A nanobody against a PDZ domain-containing protein from Methylacidiphilum kamchatkense

The target sequence was: MTVTGDLQNVFGGLHVVDLDPTLRSRLSLSPKATGIYLVDVEGGYPAFDLLYPGDVIEEIRRPGSAPIKIHSVAEFLQLINQIPATESVAVFLQRGNNQMFVLLKP

The starting nanobody sequence was: QVQLVESGGGLVQPGGRLRLSCAASGFKGPIDLVQWYRQSPGTERELVAAISDDGSFIDYGDSVKGRFTISRDNAKTTVYLEMNSLKPEDTATYYCSAQAGTKFYWGRGTQVTVSS

Computed backbone of the complex, before any changes:
């Protein structure tokens, strides 16, 4: 489990893990589903009450940019470490049976 | 007191057009994101389109890209979905959803039926 803890941008306070075959099966996802699984969100960070434990983060979208598909926690960390503290970011995610965008604002 | 009201649905022939409205009222602060979803009986809800409050983020589902346009009325907190080149597979109940603060709100839906 990886934590984003001290990040000063909208992605601080996340506890995430890679998808694996067992988790895809438990969540009724395709065997080829991509994304990262959100285990927990720490209180006091911008994502609290917007992202929930159980969400699968599939893509992020920075302002004016094409969607970026997320294939692993390692990829996710590299990307979010470059995001300025003042930048809003849209997250495309699976929550239960629904795909949705959630906008994270600083 | 918070409300989202969809309107503009109806029966239309293939190749036709409709404009859906999502009117928001009773919100105390800005509406950060409005999304349109659709659902046919026996299927999961499908994302159709999304727009942020400043228009910096706009996106569409693959099945409607190039045919549908989402836009926002600066003065009235109303979001529109212009639907062109409608197909029978666009038949569904269309719902709007609003993200405001840390809460998500849903309308009751409006029916679109595309049939000859």
């Amino acid at each position: 489990m990886t934590v984003t803890g001290d990040l000063q941008n909208v992605f601080g306070g996340l506890h995430v893990v890679d998808l694996d075959p067992t988790l895809r099966s438990r969540l009724s996802l395709s065997p080829k589903a991509t994304g990262i699984y959100l285990v927990d969100v720490e209180g006091g960070y911008p994502a609290f009450d917007l992202l929930y434990p159980g969400d699968v983060i599939e893509e992020i979208r920075r302002p004016g940019s094409a969607p970026i598909k997320i294939h692993s926690v390692a990829e996710f960390l590299q990307l979010i470490n470059q995001i300025p503290a003042t930048e809003s970011v849209a997250v495309f995610l699976q929550r239960g049976n629904n795909q949705m965008f959630v906008l994270l604002k600083p | 007191q918070v409300q989202l009201v969809e309107s503009g649905g109806g029966l239309v022939q293939p190749g036709g057009r409709l404009r859906l409205s999502c009117a928001a009222s009773g919100f105390k602060g800005p509406i950060d994101l409005v999304q349109w979803y659709r659902q046919s009986p026996g299927t999961e809800r499908e994302l159709v389109a999304a727009i942020s409050d400043d228009g910096s983020f706009i996106d569409y589902g693959d099945s409607v890209k190039g045919r549908f346009t989402i836009s926002r009325d600066n003065a009235k907190t109303t979001v529109y979905l212009e639907m062109n080149s409608l197909k029978p597979e666009d038949t569904a109940t269309y719902y709007c959803s609003a993200q405001a603060g840390t809460k998500f709100y849903w309308g009751r839906g409006t029916q679109v039926t595309v049939s000859s």

The site centered on a target strand running through Met100, Phe101, Val102 and Leu103, with Arg61, Ala90 and Phe92 on nearby strands and Asp49, Leu50 and Lys105 in loops. The binder's Tyr37, Gln35 and Gln99 hydrogen-bonded to the backbone of the central strand, while its Leu33, Leu47, Ala50 and Phe57 gathered around the target's Phe101. Numbering is sequential along each chain, not by an antibody scheme.

All structures and binding effects here, however plausible, were computed and not measured. Each round made replacements in the template, the best design up to that point, and was judged against it.

Modeling suggested that, upon Ile58Thr in round 1, the binder retained its affinity for the target. This CDR2 isoleucine only grazed the target's Arg61, and threonine made no lasting contact. Framework Leu47 slipped off the target's Phe92 at no evident cost. The starting design remained the template.

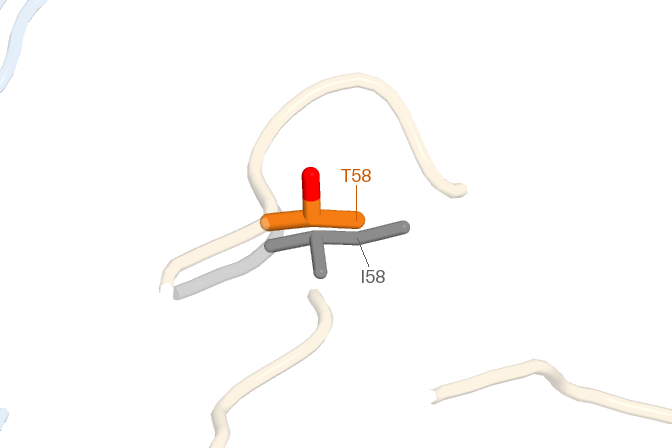
Ile58Thr, with the old side chain gray and the new one orange; target residues are blue in these close-ups, but none is near enough to appear here. In every panel, a dashed line is a polar contact in that particular model; the text goes by what most predictions agree on, which may be fewer bonds.

For Ile58Asn/Thr102Ile/Phe104Tyr in round 2, the prediction was that binding went down. Asn58 was clear of the target, and in CDR3 Ile102 lay against the target's Asp49 and Leu50 as threonine had. Tyr104 kept the target's Met100 and Val102 but lost Leu50. A hydroxyl may be unwelcome on that greasy patch, though the three replacements could not be separated. None was kept.

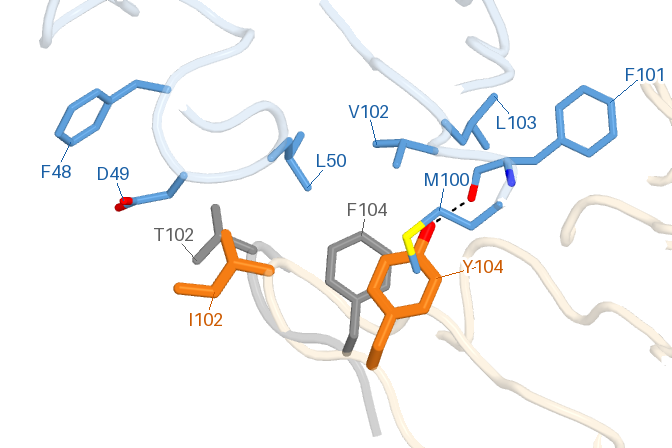
Phe104Tyr and Thr102Ile, with target residues including Asp49, Leu50, Met100 and Val102.

With Ile58Val in round 3, the predicted interaction was essentially unaffected. Removing one carbon ended the glancing contact with the target's Arg61, which apparently had been worth little. The template stood.

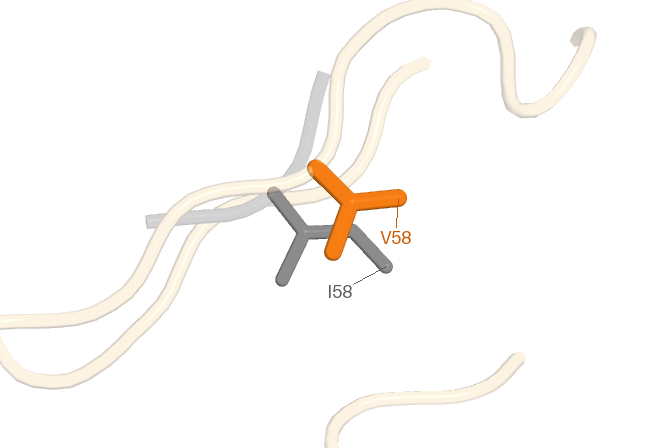
Ile58Val, with no target residue close enough to draw.

When Val34Thr/Phe57Leu was applied in round 4, binding was expected to persist about unchanged. Position 34 in CDR1 had no stable contact either way. In CDR2, the smaller Leu57 still met the target's Arg61 and Ala90 but no longer reached Phe101. The binder's Ser56 gained a backbone hydrogen bond to the target's Gly64, while its Asp53 lost a salt bridge to Lys105. These shifts may have offset each other, and the pair was not adopted.

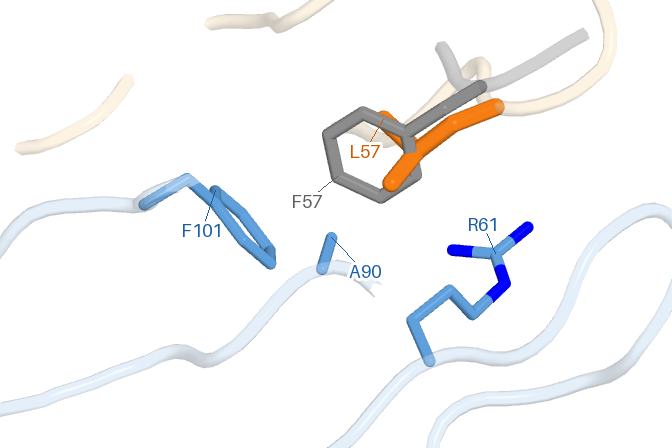
Phe57Leu beside the target's Arg61, Ala90 and Phe101.

Upon Phe104Trp in round 5, the modeled binder held on to its affinity. The indole covered the same target residues as the phenyl ring, Leu50, Met100 and Val102. The patch seemed to have room for a larger aromatic without rewarding it, and Phe104 stayed.

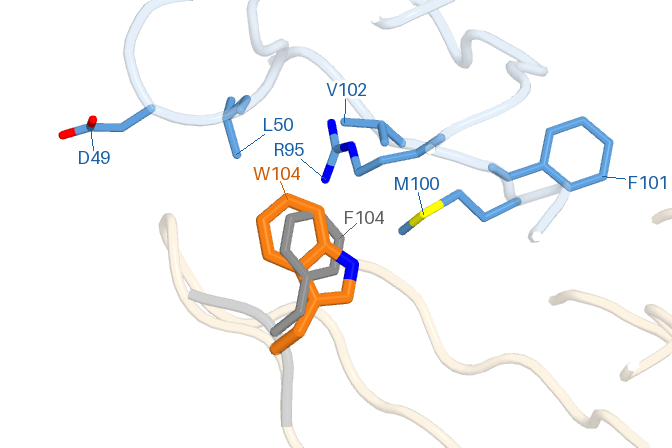
Phe104Trp among target residues including Leu50, Arg95, Met100 and Val102.

The call for Asp32Trp/Phe57Leu in round 6 was that predicted binding went up. In CDR1, Trp32 gave up the aspartate's salt bridge to the target's Lys105 but still rested against that residue, while Leu57 touched only Arg61. Lysine's long aliphatic stem can suit a nonpolar neighbor, and an exposed salt bridge is often worth little. Since Phe57Leu had been part of a neutral pair, tryptophan was the likelier contributor, but it was not tested alone. This variant became the template.

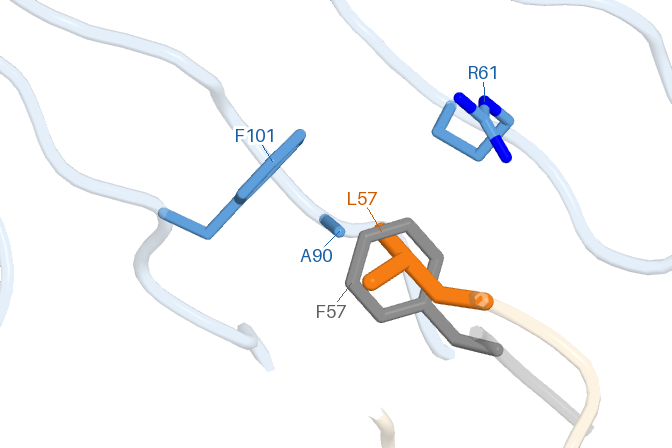
Phe57Leu with the target's Arg61, Ala90 and Phe101.

The predicted interaction suffered badly with Ser52Ile/Asp53Glu/Leu57Phe in round 7. No reliable bound arrangement emerged, so there were no new contacts to read. In the template's CDR2, Ser52 had brushed the target's Leu103, Asp53 had paired with Lys105 and Leu57 had met Arg61. Phenylalanine had been accommodated at 57 before, so crowding from the other two was a reasonable guess. The set was dropped.

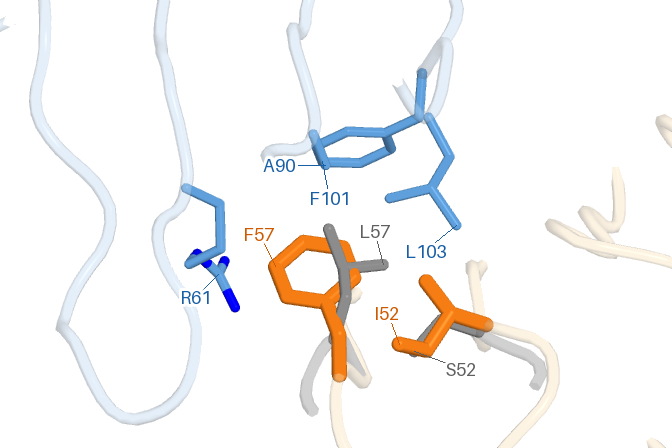
Leu57Phe and Ser52Ile, laid onto the earlier design's pose, with the target's Arg61, Ala90, Phe101 and Leu103.

With Gly55Ile applied in round 8, contact with the target was predicted to strengthen. The CDR2 glycine had made no consistent contact. Isoleucine settled among the target's Pro63, Ser88, Ala90 and Leu103, and its backbone hydrogen-bonded to that of Gly64. The binder's Trp32 now also reached Leu103, and Asp54 took over from Asp53 beside Lys105. This single replacement earned the credit, probably by burying a largely nonpolar surface that glycine had left open, and it was carried into the template.

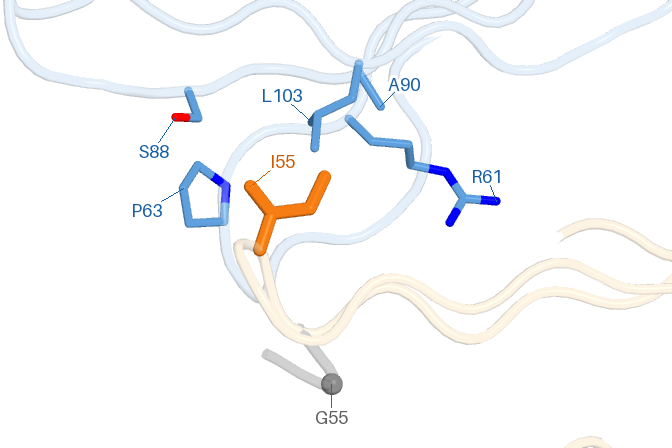
Gly55Ile, with the old binder laid onto the new pose, and the target's Arg61, Pro63, Ser88, Ala90 and Leu103.

Modeling indicated that, upon Ile55Ser/Thr102Ser in round 9, the binder lost affinity. Ser102 preserved the contacts with the target's Asp49 and Leu50, but the small, polar Ser55 kept neither the isoleucine's packing nor its backbone bond. The target's Lys105 went back to pairing with the binder's Asp53. The contacts pointed to position 55, and the template was retained.

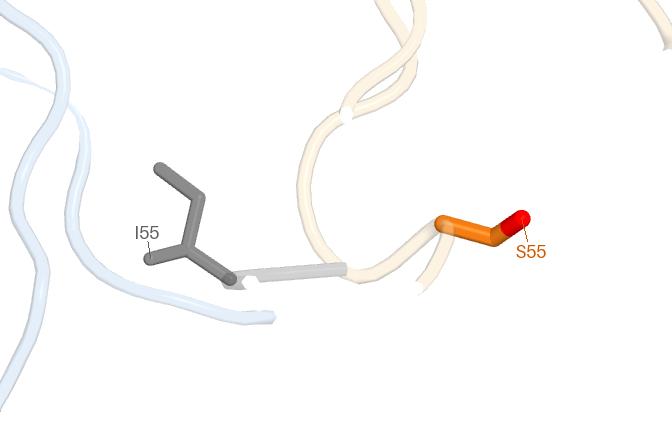
Ile55Ser, with the old binder laid onto the new pose and no target residue near enough to show.

For Trp32Ile/Asp59Leu in round 10, computed binding was sharply down. Ile32 still touched the target's Leu103 and Lys105. In CDR2, Leu59 stayed against the target's Arg61 and Phe101 but could not form the aspartate's salt bridge to the arginine. The binder's Ala50 also left Phe101, and Asp53 again displaced Asp54 at Lys105. Losing the charge pair with no new partner for position 59 may have mattered, though neither replacement was isolated. Both were discarded.

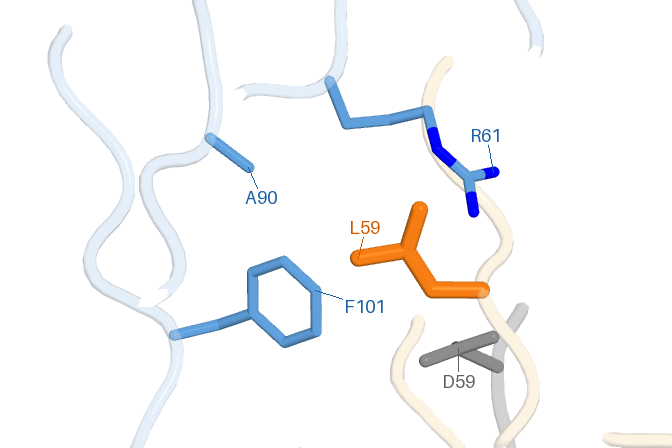
Asp59Leu next to the target's Arg61, Ala90 and Phe101.

With Ile58Thr/Gln99Arg/Gly101Asn in round 11, the modeled interaction suffered severely, and no trustworthy complex was obtained. Ile58Thr had been harmless alone, so suspicion fell on CDR3. There the binder's Gln99 had lain against the target's Leu103 and hydrogen-bonded to its backbone, while Gly101 had skimmed Leu50. A long, charged arginine might have broken that bond, or the loop might have needed its glycine. The template was unchanged.

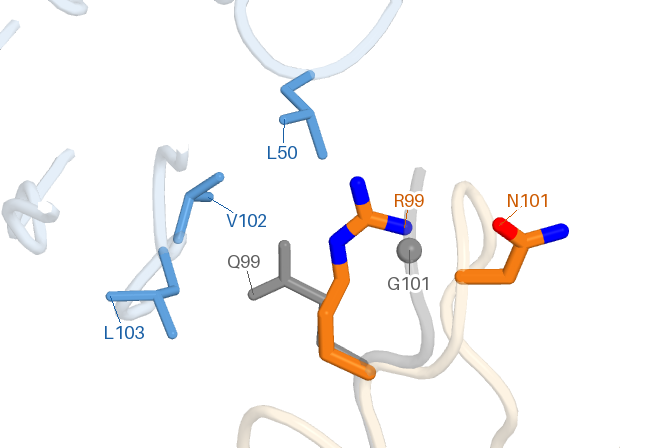
Gln99Arg and Gly101Asn, laid onto the earlier design's pose, with the target's Leu50, Val102 and Leu103.

When Ile55Ala was applied in round 12, binding was expected to weaken. Alanine lost the isoleucine's hold on the target's Pro63, Ser88, Ala90 and Leu103, although the binder's Ser56 picked up the backbone bond to Gly64. A methyl group was apparently too short for this surface, and the hydrogen bond did not make up the difference. Ile55 stayed.

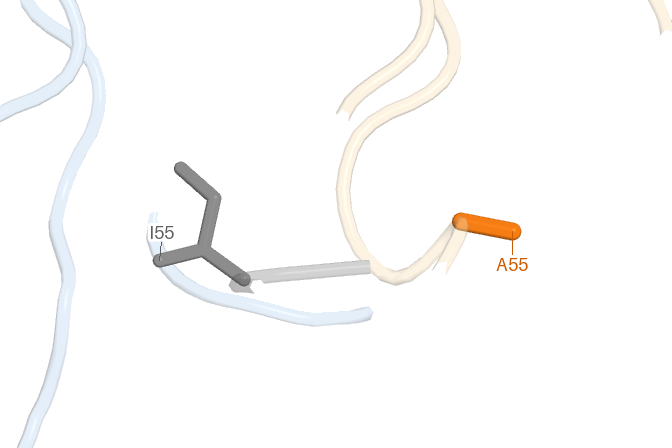
Ile55Ala, with the old binder laid onto the new pose and no target residue within drawing range.

Upon Ile58Thr in round 13, now on the newer template, the binder was predicted to retain its affinity. Once more only a marginal touch on the target's Arg61 disappeared, suggesting that this side chain contributed little. The replacement was not taken up.

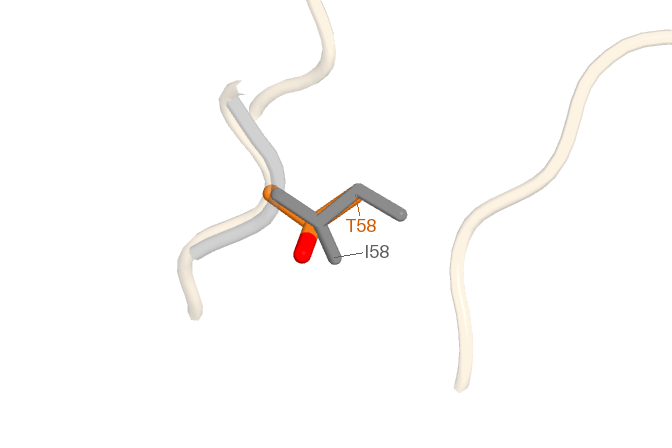
Ile58Thr, with no target residue close enough to be drawn.

The call for Leu33Trp/Asp54Asn in round 14 was a steep fall in predicted binding. In CDR1, Leu33 had sat on the target's Phe101 and Val102, whereas tryptophan met Ala90, Phe101 and Leu103. The neutral Asn54 lost the salt bridge to Lys105. The binder's Ile55 also lost its backbone bond to Gly64, and Ala50 came off Phe101. The bulky ring may have wedged the interface apart, but the missing charge could also have contributed. Neither was kept.

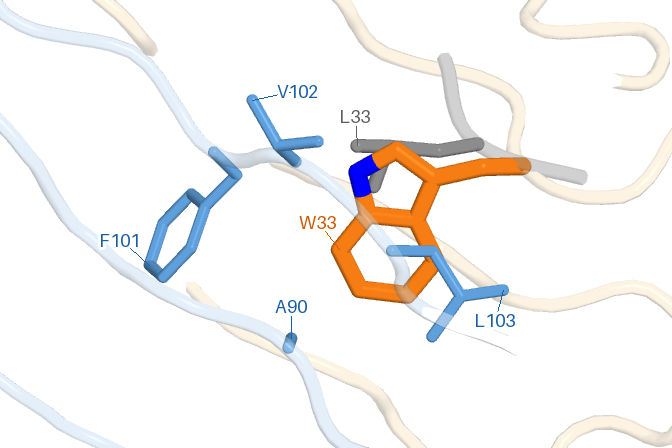
Leu33Trp against the target's Ala90, Phe101, Val102 and Leu103.

With Thr102Tyr in round 15, the computed interaction was little affected. Tyrosine kept the contacts with the target's Asp49 and Leu50 and added a hydrogen bond to the backbone of Pro46. Such a bond at the rim may merely replace one to water. The template kept Thr102.

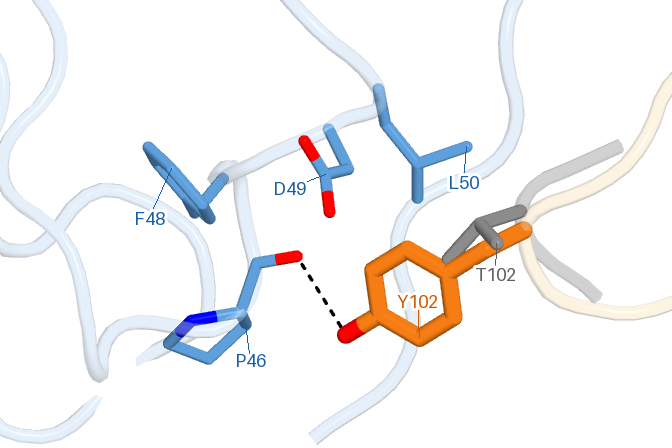
Thr102Tyr with the target's Pro46, Phe48, Asp49 and Leu50.

When Pro30Gly/Trp32Val/Asp59Tyr was applied in round 16, the model had binding strengthen. Position 30 in CDR1 stayed out of contact, and Val32 reached the target's Leu103 and Lys105 as tryptophan had. Tyr59 traded the salt bridge to the target's Arg61 for a place against Phe92 and Phe101. Aromatic packing could have repaid the lost charge pair where leucine had not, although glycine might also have relaxed CDR1, and no replacement was isolated. All three entered the template.

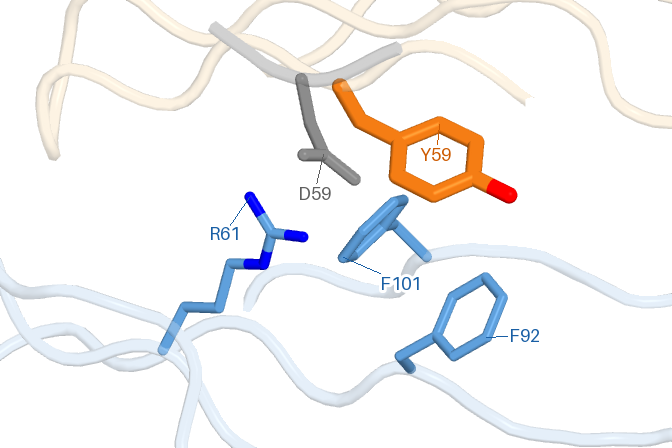
Asp59Tyr with the target's Arg61, Phe92 and Phe101.

Modeling suggested that, upon Leu33Thr/Leu57Arg/Gly101Ser in round 17, the binder lost much of its affinity. Thr33 exchanged the target's Val102 for Leu103, and Ser101 skimmed Leu50 as glycine had. Arg57 left the target's Phe101, spread toward Arg62 and Pro63, and hydrogen-bonded to the backbone of Arg61 and Ser88. Meanwhile the binder's Gln35 and Ile55 lost their bonds to the backbone of Phe101 and Gly64, respectively. Those losses, or a positive charge set beside the target's arginines, may have outweighed the new contacts. The set was rejected.

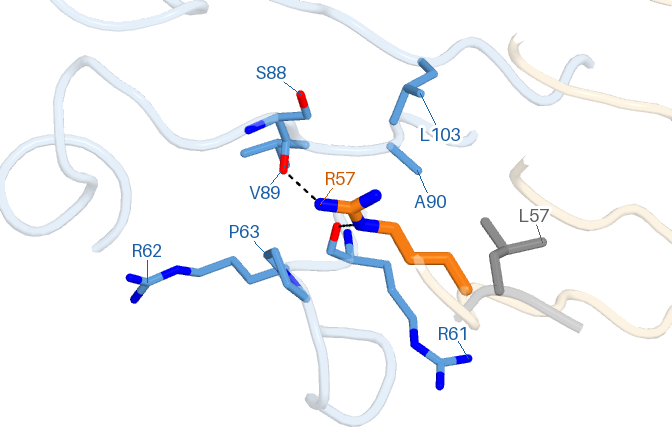
Leu57Arg among target residues including Arg61, Arg62, Pro63, Ser88 and Ala90.

For Ala50Pro/Ile55Trp in round 18, predicted binding was down. In CDR2, Pro50 still met the target's Phe101. Trp55 extended to the target's Arg62 and Val89 but lost Ser88 and the backbone bond to Gly64, and the binder's Asp54 came away from Leu103. The indole may have been too large to seat like isoleucine, or proline may have strained the binder's backbone. The template stood.

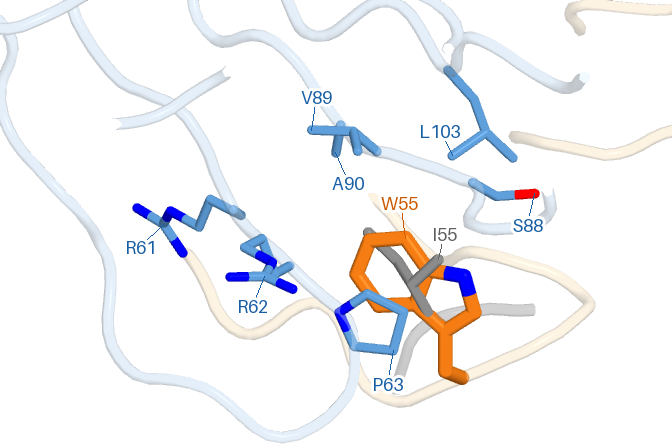
Ile55Trp among target residues including Arg61, Arg62, Pro63, Val89, Ala90 and Leu103.

The best design overall came from round 16 and differed from the start by Pro30Gly/Asp32Val/Gly55Ile/Phe57Leu/Asp59Tyr. It was predicted to bind far better than the starting nanobody, with a confidently modeled interface.

Its sequence was: QVQLVESGGGLVQPGGRLRLSCAASGFKGGIVLVQWYRQSPGTERELVAAISDDISLIYYGDSVKGRFTISRDNAKTTVYLEMNSLKPEDTATYYCSAQAGTKFYWGRGTQVTVSS

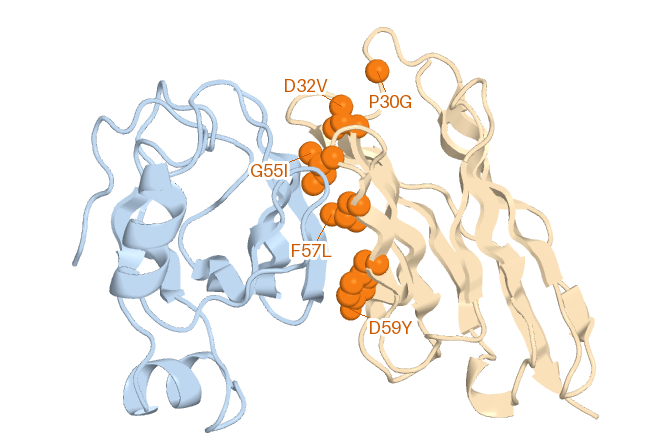
The whole final complex, with the target pale blue, the binder pale orange and the side chains that differ from the start as orange spheres.

For this target, the predictions favored a largely nonpolar binder surface held in register by hydrogen bonds to the target's backbone, from the binder's Gln35 to Phe101, its Gln99 to Leu103 and its Ile55 to Gly64. The clearest preference was for a medium-sized, branched hydrophobic side chain at binder position 55, against the target's Pro63, Ser88, Ala90 and Leu103. With less certainty, they favored leucine at 33 and 57 around the target's Phe101, tyrosine at 59 against Phe92 and Phe101, a nonpolar residue at 32 along Leu103 and Lys105, and an aspartate in CDR2 to pair with that lysine. Phenylalanine or tryptophan served at binder position 104, over the target's Met100 and Val102, while 58 and 102 tolerated change without gain.

The predictions argued against a small side chain at binder position 55. They also cautioned against tryptophan there or at 33, threonine at 33, arginine at 57 or 99, leucine at 59, and altering Ser52, Asp53, Asp54 or Gly101, though each of these was seen only alongside other replacements.